# Editing a nanobody against a bacterial response regulator receiver protein

The target was a bacterial response regulator receiver protein: MKILIVEDDFASRKLMENLLKEFGDYDSVVDGEEALQAFRISLEDKTPYDLICLDIMLPKLDGQTVLREVRRIEEERGILGLDGAKVIMTTALGDAVNVMTAFRSQCEGYIQKPITKEKLVSMMLDLGLLAH

The starting nanobody, numbered sequentially along its chain: QVQLVESGGGLVQPGGSLRLSCAASGFISGIYFMGWYRQAPGKQRELVARFFDGGSTDYADSVKGRFTISGDNAKNTVYLQMNSLKPEDTAVYYCNAFVDTGGDYDTAVLYWGQGTQVTVSS

The two are predicted to dock like this:
């Protein structure tokens, strides 16, 4: 499994890296512009990400904007339906507005911080990224 | 894990009607929305209609005035009433649901059904 971690907070990013490293190779970036660049490179190199963990609140381009662009790029390249990267949106705030923002951005999952191994494993199982 | 089961598809003549239903089952704390997408052979999956918690709805322009989405929150079920059906409505219809899996805005997951065939032919 190939993973992109998009998180500007150093401690949160290191936590995500430590939680996810046992499930595959990962790249970590700190803003929305780097996320889109990494995503485009992965498609050009024919090594697409299986999972993107994307903070809603990011500098330069916010997480909602990043996800819309990811889906647009996938569509242009003929990546349709359930063949695209699975996107889990994360946020420090657990409220209706953040959940509504996540689904409007066409994500597959949403996690309120703190992120735990239990939340990630359960969600990756539900998304078909892990075998039962 | 949550499962979605669609039903109500079939063969119908142009101008006819069908009612699709989709029931979500499994461990569900709540549902933020349920919706219908469709995919014709060789085409992309496209939105048909969504039913949000709170009762608001969203429709594709191609189905406005002909299709009505409704929900039964007590049964975690959404319905799609399809009237004045046309051959271009022929597709596999997929249900989806964005489900609260953790409660209190902790986690949510988007699930898809396996689809039900709708065929409109003379």
């Amino acid at each position: 499994m190939k993973i992109l971690i998009v998180e500007d907070d150093f401690a949160s990013r290191k936590l995500m890296e430590n939680l996810l490293k046992e499930f595959g190779d990962y790249d970590s970036v700190v803003d929305g512009e780097e996320a889109l660049q990494a995503f485009r490179i992965s498609l050009e190199d024919k090594t697409p990400y299986d999972l993107i963990c994307l903070d809603i609140m990011l500098p330069k381009l916010d997480g909602q904007t990043v996800l819309r662009e990811v889906r647009r790029i996938e569509e242009e390249r003929g990546i349709l339906g359930l063949d695209g990267a699975k996107v889990i949106m994360t946020t420090a705030l657990g409220d209706a507005v953040n959940v509504m923002t996540a689904f409007r951005s066409q994500c597959e999952g949403y996690i309120q911080k703190p992120i735990t191994k239990e939340k990630l494993v359960s969600m990756m199982l539900d998304l078909g990224l892990l075998a039962h | 894990q949550v499962q979605l089961v669609e039903s109500g598809g079939g063969l119908v003549q142009p101008g006819g009607s069908l009612r699709l239903s989709c029931a979500a089952s499994g461990f569900i704390s709540g549902i933020y929305f349920m919706g219908w997408y469709r995919q014709a052979p060789g085409k992309q999956r496209e939105l048909v209609a969504r039913f949000f918690d709170g009762g608001s709805t969203d429709y594709a322009d191609s189905v406005k005035g002909r299709f009505t989405i409704s929900g039964d929150n007590a049964k975690n079920t959404v319905y799609l009433q399809m009237n004045s059906l046309k051959p271009e409505d022929t597709a596999v219809y997929y249900c989806n649901a964005f489900v609260d899996t953790g409660g209190d805005y902790d986690t949510a997951v988007l699930y898809w059904g396996q689809g039900t065939q709708v065929t409109v032919s003379s």

All structures and binding outcomes here were computed rather than measured.

## Step 1: Tyr32Trp and Leu110Arg

With Tyr32Trp in CDR1 and Leu110Arg in CDR3, predicted binding worsened relative to the starting nanobody, which remained the working design. The tryptophan traded target Val99 for Met100 and Tyr110. The arginine kept the backbone pairing with target Glu108 and added hydrogen bonds to the backbone of Ser105 and Cys107. Losses elsewhere, including binder Phe52's contact with target Phe103, may have outweighed these additions.

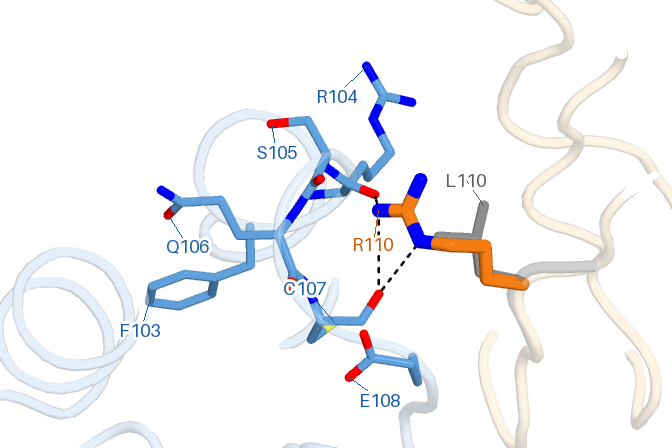
Leu110Arg beside target Ser105, Cys107 and Glu108, with the old side chain gray, the new one orange and target residues blue. The close-ups each come from a single predicted structure, whose polar contacts are dashed; the text goes by what most predictions agree on, which may be fewer bonds.

## Step 2: Asp106Tyr and Ala108Gly

Next came Asp106Tyr and Ala108Gly in CDR3, and the prediction was much weaker binding. Both positions kept their backbone hydrogen bonds to a target strand, at Gln112 and Tyr110 respectively. The new tyrosine touched target Gly94 but could not replace the aspartate's salt bridge to Lys119. That lost charge pair was a plausible cost, though the glycine's share was not isolated.

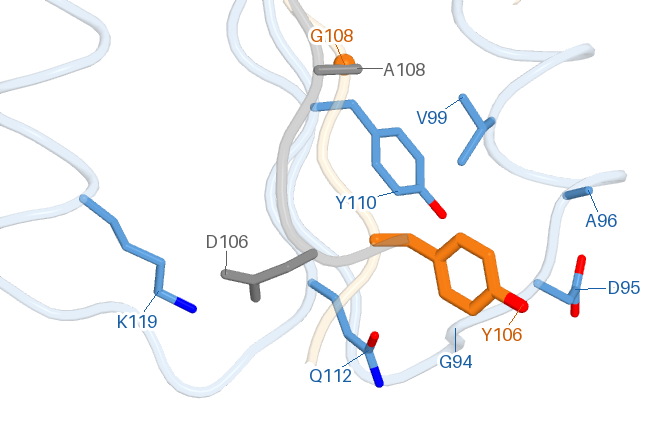
Asp106Tyr and Ala108Gly with target Gly94, Tyr110, Gln112 and Lys119.

## Step 3: Tyr105Trp, Asp106Ala and Ala108Met

For the CDR3 edits Tyr105Trp, Asp106Ala and Ala108Met, the model expected binding to fall sharply. Binder Tyr105 had rested against target Gly94, Asp95, Ala96 and Val99, where a loop enters a helix. The bulkier tryptophan left that patch and only grazed target Tyr110. Alanine removed the salt bridge to target Lys119, and the methionine's new contact with Tyr110 apparently could not compensate.

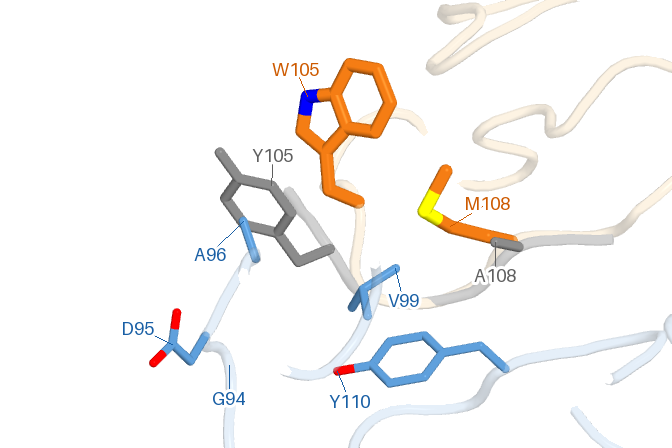
Ala108Met and Tyr105Trp near target Gly94, Asp95, Ala96, Val99 and Tyr110.

## Step 4: Phe98Tyr and Tyr105Leu

Modeling suggested that, with Phe98Tyr and Tyr105Leu in CDR3, the binder lost affinity. Position 98, now carrying a hydroxyl, still met target Phe103 but no longer Val99. Leucine at 105 reached only target Gly94 and Ala96. Both edits thus withdrew contact from the hydrophobic target Val99, a possible reason for the decline.

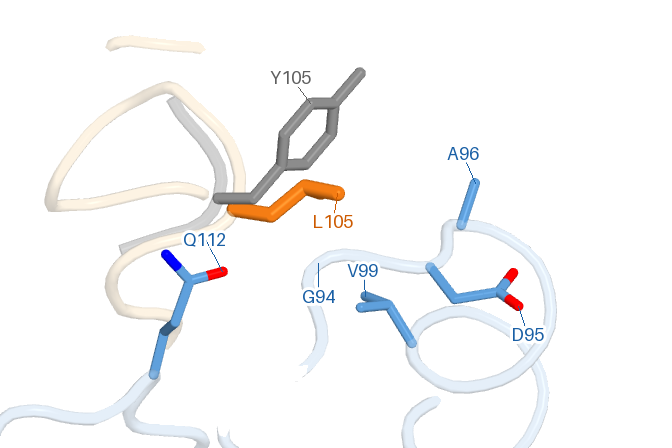
Tyr105Leu beside target Gly94, Asp95, Ala96 and Val99.

## Step 5: Tyr32Leu, Phe33Val and Thr107Tyr

The Tyr32Leu, Phe33Val and Thr107Tyr edits enhanced predicted affinity, and all three entered the working design. In CDR1, position 32 switched from target Val99 to Met100, while the smaller Val33 still reached target Phe103.

In CDR3, Tyr107 kept the threonine's contacts with target Ile111, Lys119 and Met123 and added hydrogen bonds to the backbone of the latter two. A ring tipped with a hydroxyl may suit this site between strand and helix, though the credit belonged to the trio. The gain came despite the loss of binder Asp106's salt bridge.

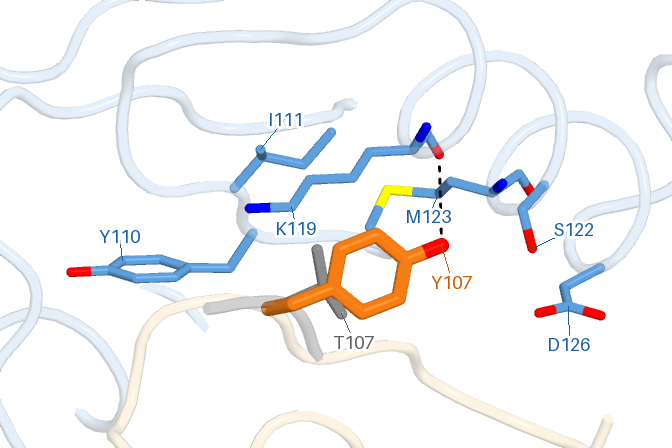
Thr107Tyr among target Ile111, Lys119 and Met123.

## Step 6: Leu32Gly, Asp58Gly and Asp104Glu

The variant with Leu32Gly, Asp58Gly and Asp104Glu was classed by the model as strongly affinity-reducing and was dropped. Without a side chain, binder position 32 hardly reached target Met100. The aspartates at 58 in CDR2 and 104 in CDR3 had made only marginal contact, which the first edit removed and the second left marginal. Lost hydrophobic packing was one likely cost, and two new glycines may also have loosened the binder.

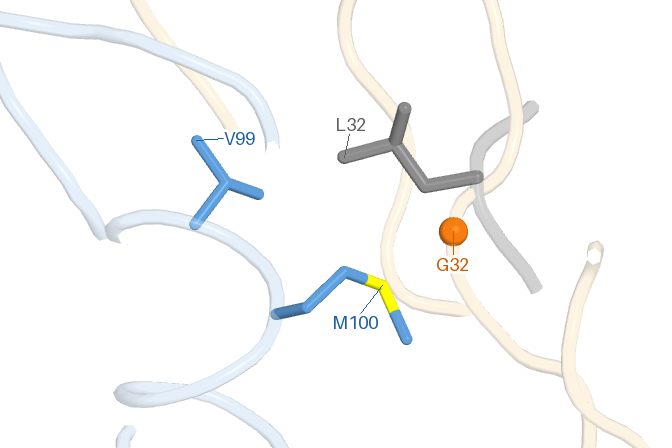
Leu32Gly beside target Val99 and Met100.

## Step 7: Asp58Glu and Val99Ile

With Asp58Glu and Val99Ile, predicted binding improved, and both edits were carried forward. Binder Asp58 had only brushed target Arg104, whereas glutamate, one methylene longer, formed a salt bridge with it. The binder's own position 99, in CDR3, had no lasting target contact before or after. The salt bridge offered the clearer explanation, but an indirect effect of isoleucine remained possible.

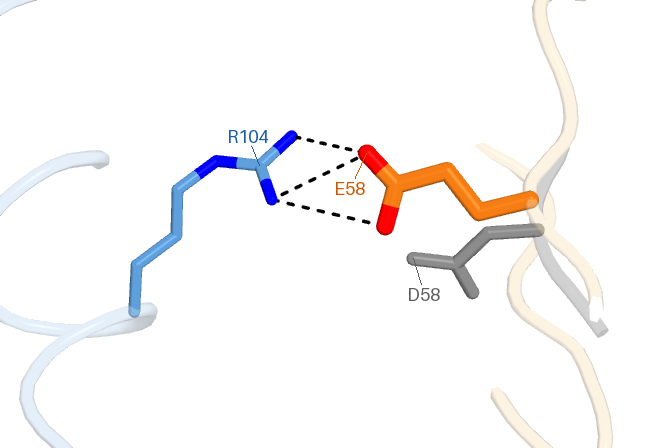
Asp58Glu with target Arg104.

## Step 8: Tyr105Asn and Tyr111Ala

This step tried Tyr105Asn and Tyr111Ala in CDR3, and the predicted result was reduced binding. Asparagine kept target Asp95 and Val99 but lost Ala96. Binder Tyr111 had both leaned on and hydrogen-bonded to target Asp126, and alanine did neither. Binder Tyr107 picked up a hydrogen bond to that aspartate, but this seemingly did not make up for two missing rings.

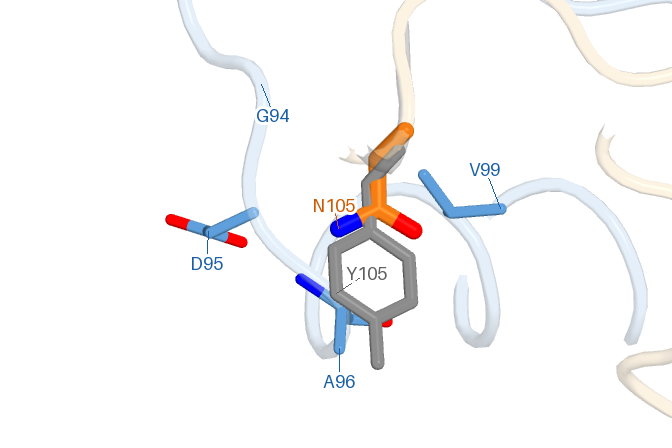
Tyr105Asn near target Asp95, Ala96 and Val99.

## Step 9: Arg50Ile and Phe98Leu

For Arg50Ile in CDR2 and Phe98Leu in CDR3, the model expected binding to fall steeply. Isoleucine kept contact with target Phe103 and removed a positive charge close to target Arg104, which would ordinarily be welcome. Leucine also held Phe103, but exchanged target Val99 and Cys107 for Tyr110. A flat aromatic ring may fill this hydrophobic site better than a branched chain.

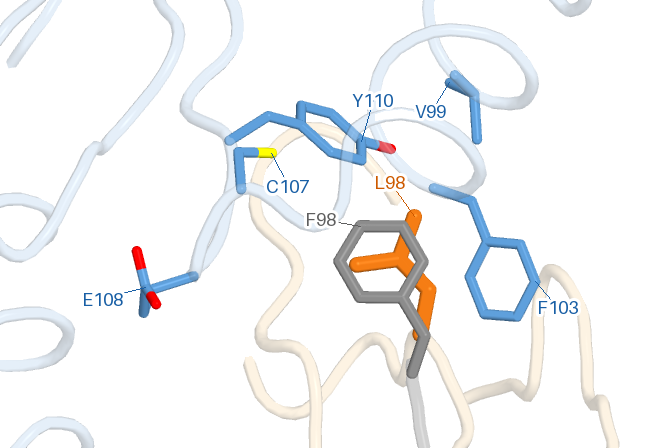
Phe98Leu among target Val99, Phe103, Cys107 and Tyr110.

## Step 10: Arg50Tyr, Glu58Asp and Tyr105Val

Modeling suggested that, after Arg50Tyr, Glu58Asp and Tyr105Val, the binder lost a great deal of affinity. In CDR2, Tyr50 lay against target Phe103 and Arg104 and hydrogen-bonded to the latter. Even the shorter Asp58 made a salt bridge to target Arg104 here, so glutamate was not the only way to reach it. Valine at 105, however, had no stable hold on the target, making it the likeliest liability.

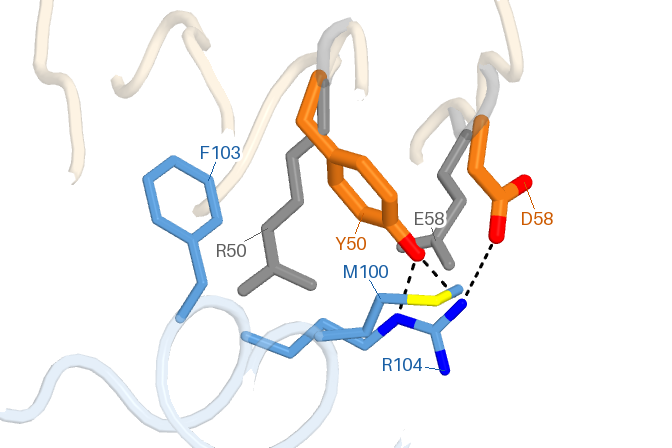
Arg50Tyr and Glu58Asp near target Met100, Phe103 and Arg104, with the old binder laid onto the new pose.

## Step 11: Tyr105Pro and Tyr111Ser

The Tyr105Pro and Tyr111Ser edits greatly reduced predicted affinity. Proline touched only target Asp95, giving up Ala96 and Val99, and its rigid backbone may have constrained CDR3. Serine has a hydroxyl, like tyrosine, but was apparently too short to reach target Asp126. As in step 8, binder Tyr107 bonded to that aspartate instead.

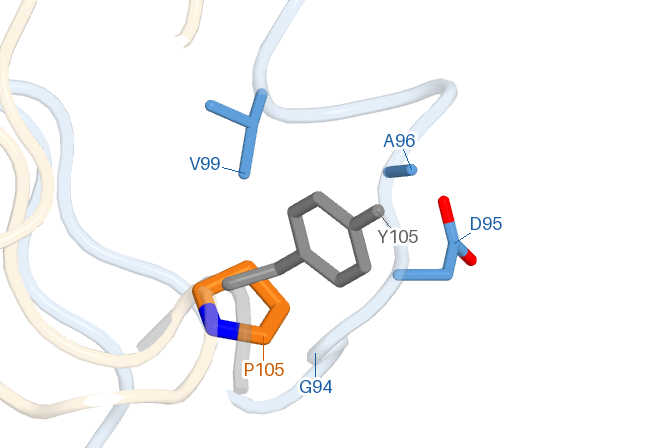
Tyr105Pro beside target Asp95, Ala96 and Val99.

## Step 12: Phe52Leu and Phe98Ser

The pair Phe52Leu and Phe98Ser was computed to be affinity-reducing. In CDR2, leucine kept target Arg104 but let go of Met100. In CDR3, serine kept target Phe103 but lost Val99 and Cys107. A salt bridge appeared between binder Asp53 and target Arg104, yet the reduced hydrophobic coverage probably mattered more.

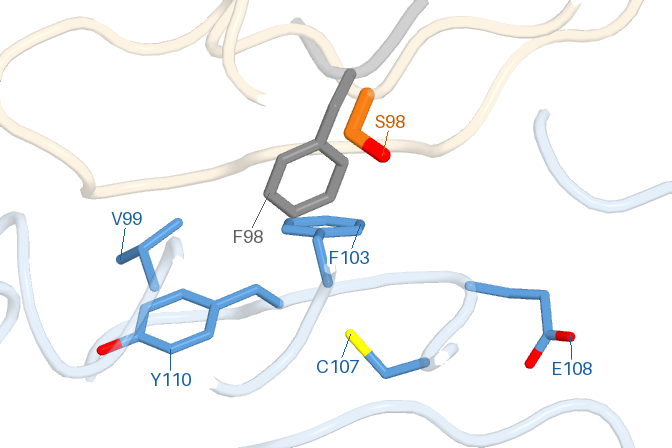
Phe98Ser with target Val99, Phe103 and Cys107.

## Step 13: Val33Arg and Tyr105Lys

With Val33Arg and Tyr105Lys, predicted binding worsened markedly. In CDR1, arginine replaced the valine's packing against target Phe103 with hydrogen bonds to the backbone of Phe103 and Ser105. Lysine left the tyrosine's patch and made only a backbone hydrogen bond with target Tyr110. Long, charged side chains seemed a poor exchange for close packing.

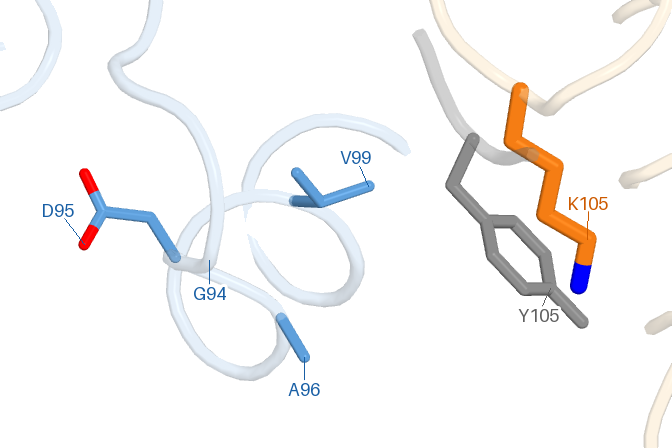
Tyr105Lys near target Asp95, Ala96 and Val99.

## Step 14: Tyr105Val and Ala108Asn

Tyr105Val and Ala108Asn came next, and the prediction was a large drop in binding. Asparagine preserved the backbone pairing with target Tyr110, while valine again lost target Asp95, Ala96 and Val99. With no contacts changing elsewhere, this pointed to the missing tyrosine, although a hidden cost of asparagine could not be excluded.

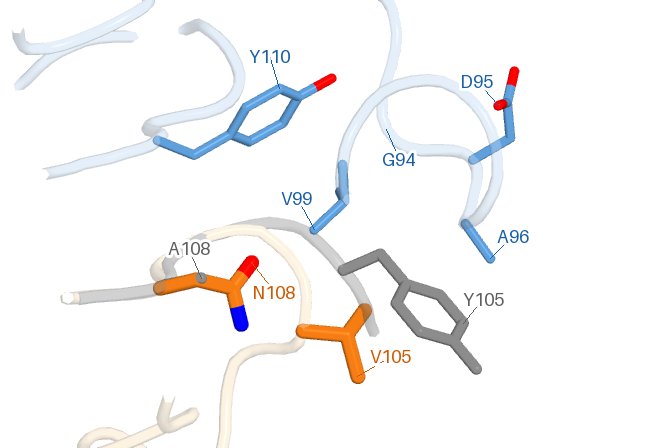
Ala108Asn and Tyr105Val with target Asp95, Ala96, Val99 and Tyr110.

## Step 15: Thr101Arg and Ala108Gly

For Thr101Arg and Ala108Gly in CDR3, the model expected binding to rise, and both joined the working design. Threonine had made no consistent target contact, but the long, positive arginine formed a salt bridge with target Asp126.

Glycine kept the backbone bond to target Tyr110, which also gained packing from binder Phe98 and a hydrogen bond from binder Asp100. Removing a methyl group may have made room, so either edit could have helped. Glycine's presence in an improved design also suggested that Asp106Tyr had been the main problem in step 2.

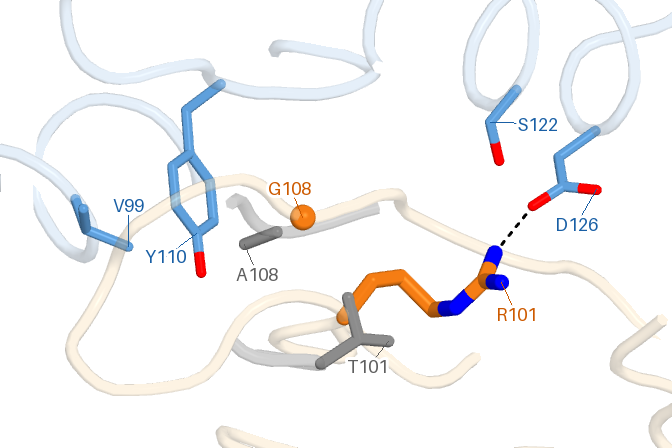
Ala108Gly and Thr101Arg beside target Tyr110 and Asp126.

## Step 16: Asp106Trp and Gly108Glu

Modeling suggested that, with Asp106Trp and Gly108Glu, the binder lost affinity heavily. It could not be placed reliably on the target, so no new contacts explained the result. Both CDR3 positions had paired with the target strand, and Asp106 had again been forming its salt bridge to target Lys119. Added bulk and altered charge may have disturbed that arrangement.

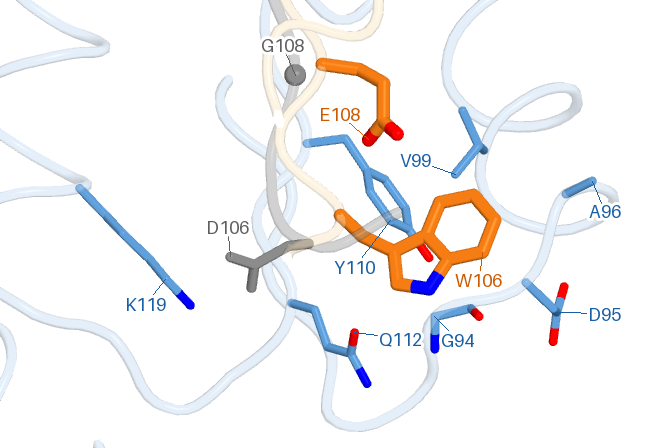
Asp106Trp and Gly108Glu with target Tyr110, Gln112 and Lys119.

## Step 17: Phe98Asp, Arg101Gly and Tyr111Ile

The CDR3 edits Phe98Asp, Arg101Gly and Tyr111Ile sharply reduced predicted affinity, leaving the working design unchanged. Aspartate abandoned the phenylalanine's hydrophobic site for a salt bridge with target Arg104. Glycine erased the salt bridge to target Asp126, and isoleucine only skimmed Asp126 and Leu127, without the tyrosine's hydrogen bond. The binder shifted on the target, consistent with losing several anchors at once.

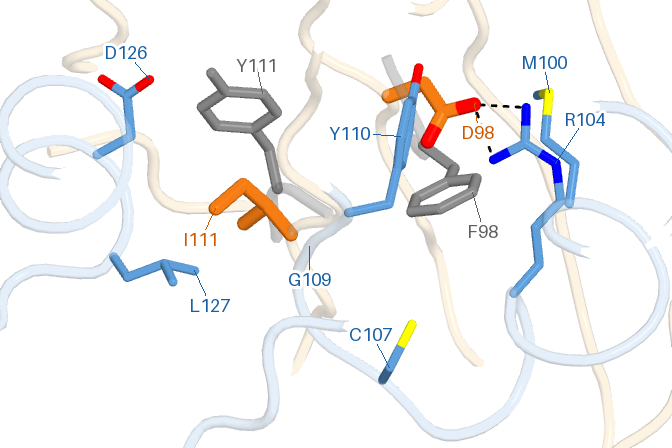
Phe98Asp and Tyr111Ile near target Arg104, Cys107, Asp126 and Leu127.

## The final design

The best design came from step 15 and was predicted to bind far better than the start, with a confidently modeled interface. It carried Tyr32Leu, Phe33Val, Asp58Glu, Val99Ile, Thr101Arg, Thr107Tyr and Ala108Gly.

Final sequence: QVQLVESGGGLVQPGGSLRLSCAASGFISGILVMGWYRQAPGKQRELVARFFDGGSTEYADSVKGRFTISGDNAKNTVYLQMNSLKPEDTAVYYCNAFIDRGGDYDYGVLYWGQGTQVTVSS

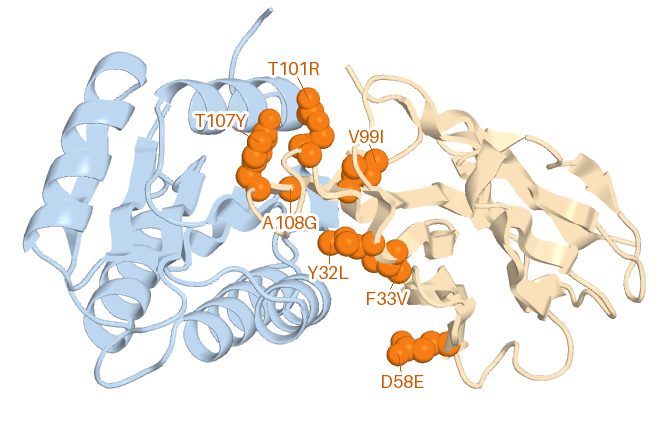
The whole final complex, with the target pale blue, the binder pale orange and side chains that differ from the start as orange spheres.

## What this target wants from a binder

Because edits always came in groups, preferences at single positions are inferences. The predictions favored a CDR3 whose backbone at 106, 108 and 110 paired with target Gln112, Tyr110 and Glu108, with aspartate at 106 near target Lys119 and a small residue at 108.

They also favored aromatic rings around that pairing: Phe98 against target Val99 and Phe103, Tyr105 over target Gly94 to Ala96 and Val99, Tyr107 among target Ile111, Lys119 and Met123, and Tyr111 at target Asp126. Hydrophobic side chains at binder 32, 33 and 52 covered target Met100 and Phe103, while binder Glu58 and Arg101 supplied opposite charges for target Arg104 and Asp126.

Every variant that replaced binder Phe98, Tyr105, Asp106 or Tyr111 fared worse, even when the replacement was a similar ring. The predictions favored leaving those residues alone, keeping charges out of the packing sites at 33, 98 and 105, and adding salt bridges from positions that had little contact to lose.